Biochemist: The target is an alkaline proteinase inhibitor/Omp19 domain-containing protein from Rhodobacterales: MRALLLLLTLATPVRAQDAITADEFQAHVEGRTLTYGAPGQPPYGIEHYFPNRRVIWAFLGSDDCLEGTWHAKGPPESPAICFDYEDDLGPQCWRFFRDGDGLRAEFLGEGGGLTLYELKDEENGLVCGGVGV

The starting antibody Fv, numbered sequentially along each chain, is: VH: QITLKESGPTLVKPTQTLTLTCTFSGFSLSTKGVSVSWIRQPPGKALEWLASIGRSDSGTNNPSLKSRLTVTKDTSKNQVVLTMTNMDPVDTATYYCARGLRKGRIPLRFDVWGQGTLVTVSS VL: DIQMTQSPSSLSTSVGDRVTITCRASQGIVFGRAWYQQKPGKAPKLLIYAASVLQSGVASRFSGSGSGTDFTFTISSLQPEDVATYFCQQSFNDPYTFGQGTKLEIK

Where do they meet?

Structural biologist: Every structure and effect here is predicted, and none is measured. Heavy CDR3 lies against target strands bearing Tyr44, Glu47, Trp57, Phe59, Tyr85, Gln92 and Trp94. Heavy Lys32 pairs with target Glu86, while light Phe31 rests on target Tyr44, Leu114 and Leu116.

Biochemist: Swapping heavy arginine 105 to lysine and light arginine 33 to leucine would impair recognition. True?

Structural biologist: Not true; predicted recognition improves greatly, making this the current lead. Heavy Lys105 keeps the salt bridge to target Glu47 and the packing against Trp57 and Trp94, though it no longer reaches Tyr49 or Phe83. Light residue 33 makes no lasting target contact either way, so any effect there is probably indirect. Neither swap can take sole credit.

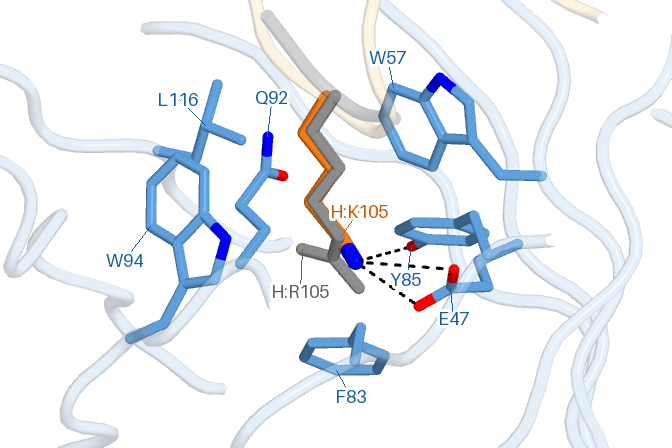
Heavy arginine 105 (gray) to lysine (orange), with target Glu47, Trp57, Tyr85 and Trp94 in blue. Throughout, dashed lines are the polar contacts of just the one model drawn; some don't hold up in repeat predictions, and the text doesn't count them.

Biochemist: I need a binder at least as good as the current lead. Does heavy glycine 104 to alanine with light serine 52 to threonine clear that bar?

Structural biologist: Yes, it is predicted to match the lead, which stays. The new heavy-chain methyl meets target Trp57, Leu66 and Tyr85, but its neighbors lose hydrogen bonds to target Leu89 and Gln92, perhaps cancelling the gain. Light Thr52 preserves serine's bond to the target Gly112 backbone.

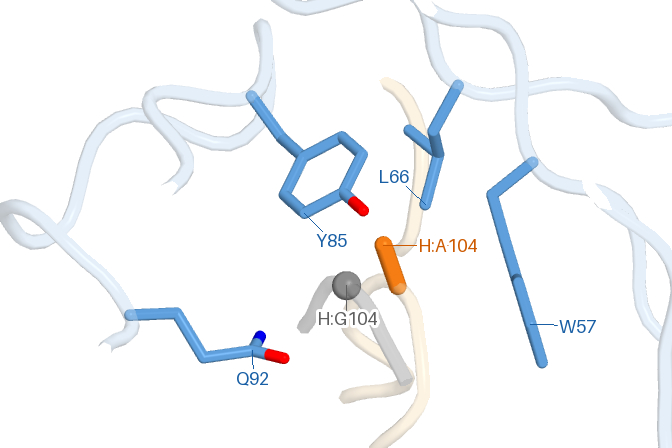
Heavy glycine 104 to alanine, with target Trp57, Leu66, Tyr85 and Gln92.

Biochemist: Is the variant with heavy lysine 105 to valine and light valine 53 to threonine the better binder?

Structural biologist: No, it is predicted far worse. Heavy Val105 still touches both target tryptophans but cannot pair with Glu47 or hydrogen-bond to Tyr85. The more polar light Thr53 gives up packing against target Phe107. Either loss could matter.

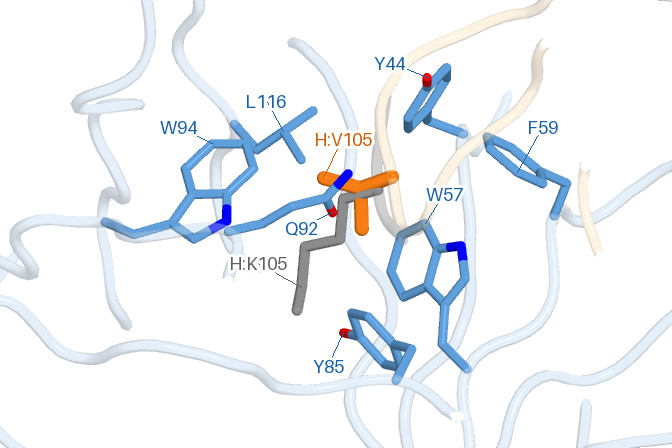
Heavy lysine 105 to valine, with target Trp57, Tyr85 and Trp94.

Biochemist: What do light glycine 28 to aspartate and light valine 30 to leucine do to binding?

Structural biologist: They weaken predicted binding. Light Asp28 gains contact with target Gln41, and light Leu30 reaches target Gly37 and Ala38. However, valine's backbone hydrogen bond to Gln41 disappears, as does the bond from heavy Lys103 to target Leu89. The added packing apparently fails to compensate.

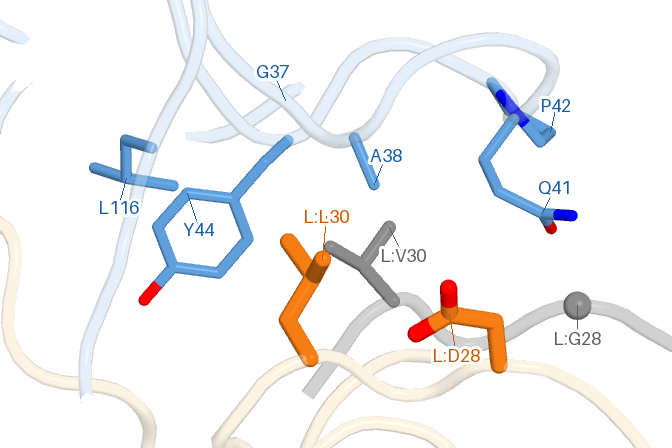
Light glycine 28 to aspartate and valine 30 to leucine, with target Ala38, Gln41 and Tyr44.

Biochemist: Tell me what heavy lysine 105 to phenylalanine and light phenylalanine 92 to methionine do to affinity.

Structural biologist: They lower predicted affinity. Heavy Phe105 nestles among the target's aromatics but offers Glu47 no positive charge, suggesting that packing cannot replace the salt bridge. Light residue 92 trades target Pro42 for Tyr44, which may also contribute.

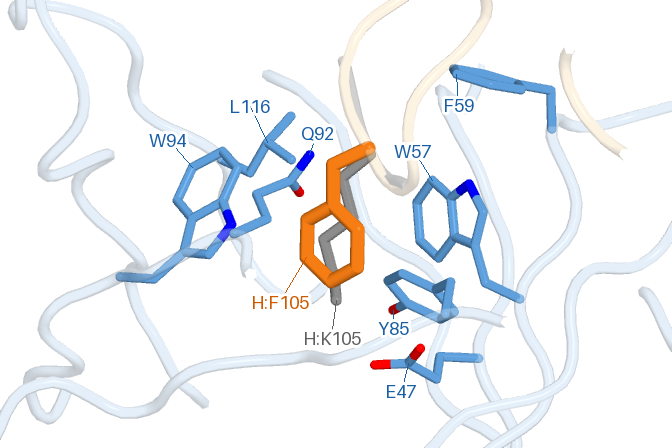
Heavy lysine 105 to phenylalanine, with target Glu47, Trp57 and Trp94.

Biochemist: Light serine 52 to glycine with light leucine 54 to threonine would impair recognition. True?

Structural biologist: Not true; predicted recognition holds steady, and the lead stays. Light Gly52 lacks the hydroxyl that bonds to target Gly112, and light residue 54 loses only glancing contacts. Those interactions seem dispensable.

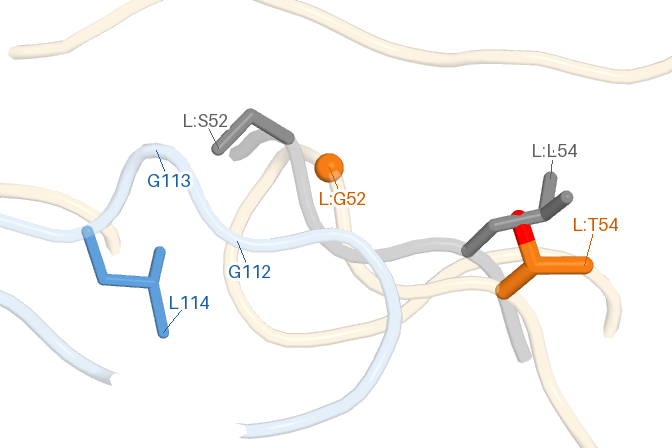
Light serine 52 to glycine and leucine 54 to threonine, with target Gly112, Gly113 and Leu114.

Biochemist: Does heavy lysine 103 to tyrosine with light valine 30 to serine at least match the current lead?

Structural biologist: Yes, it is predicted to surpass it, and both swaps carry forward. Heavy Tyr103 loses lysine's hydrogen bond to target Leu89 but lies against both Leu89 and Asp87, so a broad ring may suit that loop. Light Ser30 still touches target Tyr44, without valine's backbone bond to Gln41. Their separate contributions are unresolved.

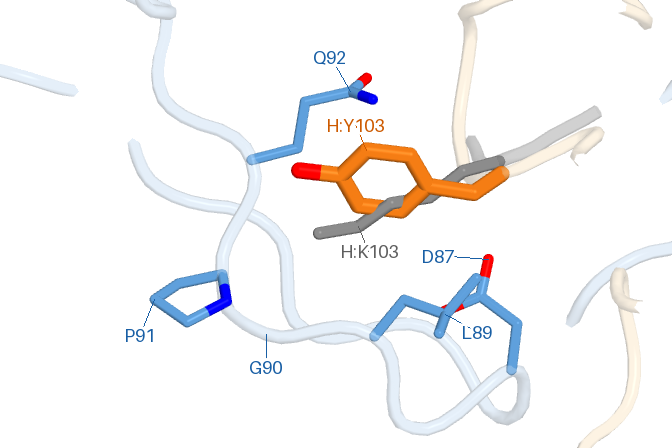
Heavy lysine 103 to tyrosine, with target Asp87, Leu89 and Gln92.

Biochemist: Do light alanine 50 to valine and light valine 53 to tyrosine make a better binder?

Structural biologist: No, a much worse one is predicted. Light Val50 presses closer to target Leu114, and light Tyr53 extends beyond target Phe107 and Gly111 to cover Gly109 through Leu114. These added contacts don't explain the drop, though crowding of the glycine-rich loop is possible.

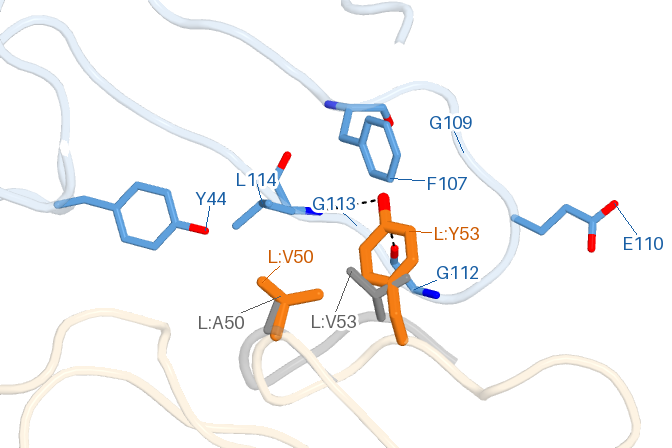
Light alanine 50 to valine and valine 53 to tyrosine, with target Phe107, Glu110 and Leu114.

Biochemist: How do heavy glycine 104 to aspartate and light serine 30 to aspartate affect binding?

Structural biologist: They sharply weaken modelled binding. Light Asp30 gains hydrogen bonds to the target backbone, but heavy Asp104 pushes against target Tyr85 and Gln92, and heavy Lys105 loses its bond to that glutamine. Shielding a carboxylate from water in this aromatic patch is plausibly costly.

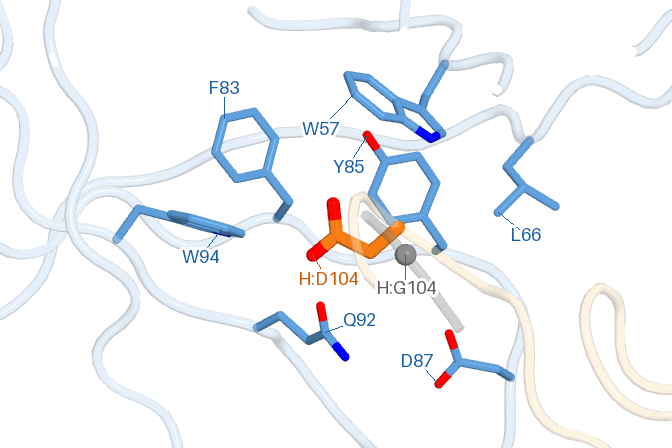
Heavy glycine 104 to aspartate, with target Trp57, Tyr85, Asp87 and Gln92.

Biochemist: Tell me what heavy glycine 104 to threonine and heavy lysine 105 to histidine do to affinity.

Structural biologist: They lower computed affinity greatly. Threonine adds packing against target Trp57, Leu66 and Tyr85, but the shorter, mostly neutral histidine loses lysine's bonds to target Glu47 and Tyr85. That loss, threonine's branched bulk, or both could be responsible.

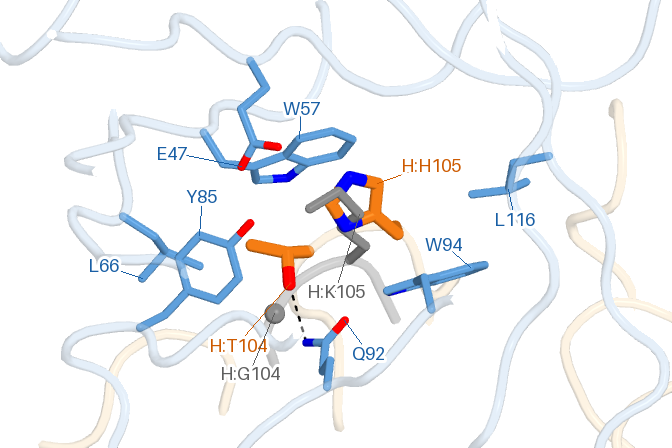
Heavy glycine 104 to threonine and lysine 105 to histidine, with target Glu47, Trp57 and Tyr85.

Biochemist: Light glycine 32 to histidine with light serine 52 to leucine would impair recognition. True?

Structural biologist: Not true; predicted recognition improves, and this becomes the current lead. Light His32 reaches target Tyr44 and Phe59, where glycine has no stable contact. Light Leu52 exchanges a hydrogen bond to target Gly113 for packing against Gly113 and Leu114. Both may help by covering nonpolar surface.

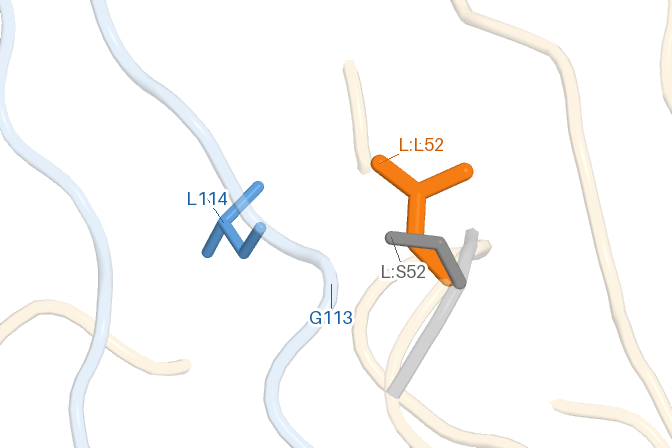
Light serine 52 to leucine, with target Gly113 and Leu114.

Biochemist: Is the variant with heavy glycine 104 to tyrosine and light leucine 54 to tyrosine at least as good as that lead?

Structural biologist: No, it is predicted to fall far short. Heavy Tyr104 wedges against target Trp57, Leu66 and Tyr85, which glycine only brushes. The antibody shifts, and heavy Lys32 loses target Cys65 and Leu66, suggesting too little room for the ring. Light Tyr54 makes no persistent contact.

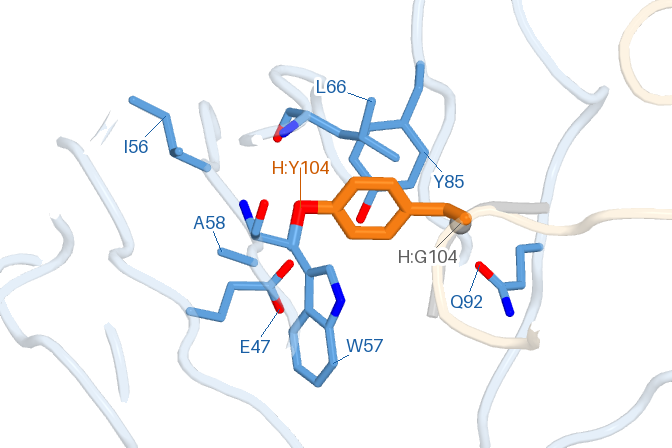
Heavy glycine 104 to tyrosine, with target Trp57, Leu66 and Tyr85.

Biochemist: Is light histidine 32 to proline with light valine 53 to asparagine the better binder?

Structural biologist: No, it is predicted much worse. Light Pro32 keeps target Tyr44 but loses Phe59, and may constrain its own loop. Light Asn53 keeps target Phe107 but loses Gly111 and Gly112, while light Leu52 leaves target Leu114. Thinner light-chain packing is a plausible cause.

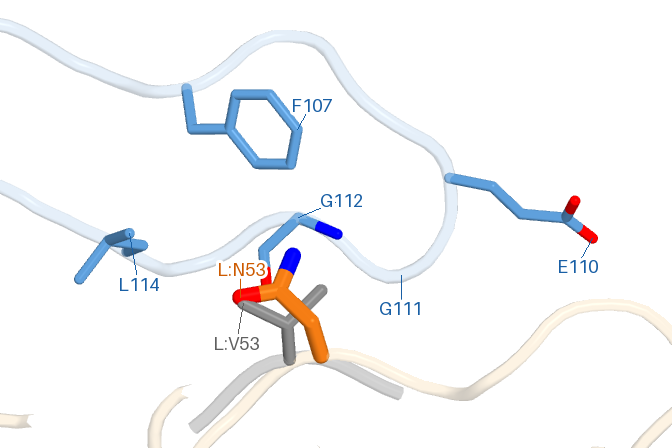
Light valine 53 to asparagine, with target Phe107, Gly111 and Gly112.

Biochemist: What do heavy glycine 104 to alanine and light leucine 52 to serine do to binding?

Structural biologist: They weaken predicted binding. Heavy Ala104 again adds packing while its neighbors lose bonds to target Gln92. Light Ser52 regains its hydrogen bond to target Gly113 but gives up Leu114. Since the earlier alanine variant holds steady, losing leucine is the likelier cause.

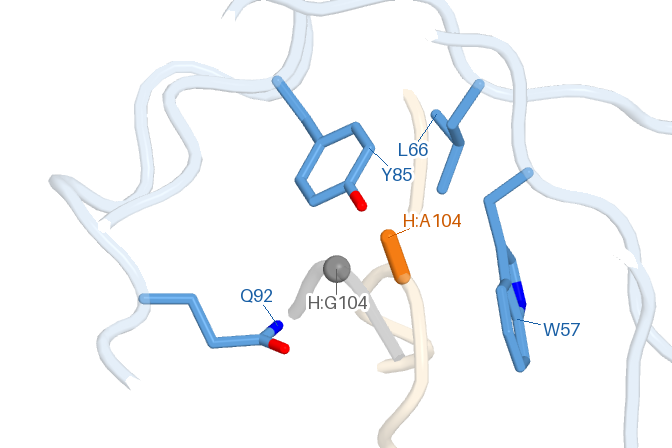
Heavy glycine 104 to alanine, with target Trp57, Leu66, Tyr85 and Gln92.

Biochemist: Tell me what light histidine 32 to methionine and light tyrosine 49 to phenylalanine do to affinity.

Structural biologist: They leave predicted affinity about the same, so the lead stays. Methionine covers target Tyr44 and Phe59 as histidine does, suggesting that a ring is optional. Light residue 49, in the framework, loses only faint contacts with target Phe107 and Glu110.

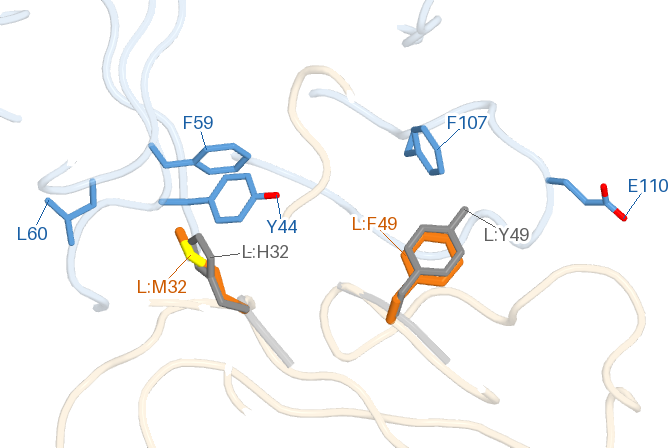
Light histidine 32 to methionine and tyrosine 49 to phenylalanine, with target Tyr44, Phe59 and Phe107.

Biochemist: Which variant ranks best overall?

Structural biologist: The one combining heavy Tyr103 and Lys105 with light Ser30, His32, Leu33 and Leu52, predicted to bind far better than the start: VH: QITLKESGPTLVKPTQTLTLTCTFSGFSLSTKGVSVSWIRQPPGKALEWLASIGRSDSGTNNPSLKSRLTVTKDTSKNQVVLTMTNMDPVDTATYYCARGLRYGKIPLRFDVWGQGTLVTVSS VL: DIQMTQSPSSLSTSVGDRVTITCRASQGISFHLAWYQQKPGKAPKLLIYAALVLQSGVASRFSGSGSGTDFTFTISSLQPEDVATYFCQQSFNDPYTFGQGTKLEIK

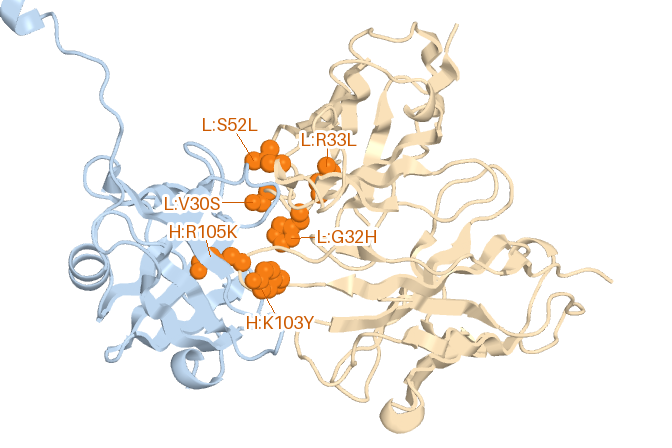
The final complex, with the target pale blue, the antibody pale orange and side chains differing from the start as orange spheres.

Biochemist: What does this target want from a binder?

Structural biologist: The swaps come in pairs, so individual preferences are inferred. At the center, the predictions favor lysine at heavy 105, reaching past the target's tryptophans to Glu47. Beside it they favor glycine, or at most alanine, at heavy 104, and tyrosine at heavy 103 against target Leu89.

On the light chain they favor histidine or methionine at 32 over target Tyr44 and Phe59, leucine at 52 against target Leu114, and a compact, nonpolar valine at 53 against target Phe107. They disfavor losing the positive charge at heavy 105, adding bulk or charge at heavy 104, and placing polar or large side chains at light 53, even when contacts increase.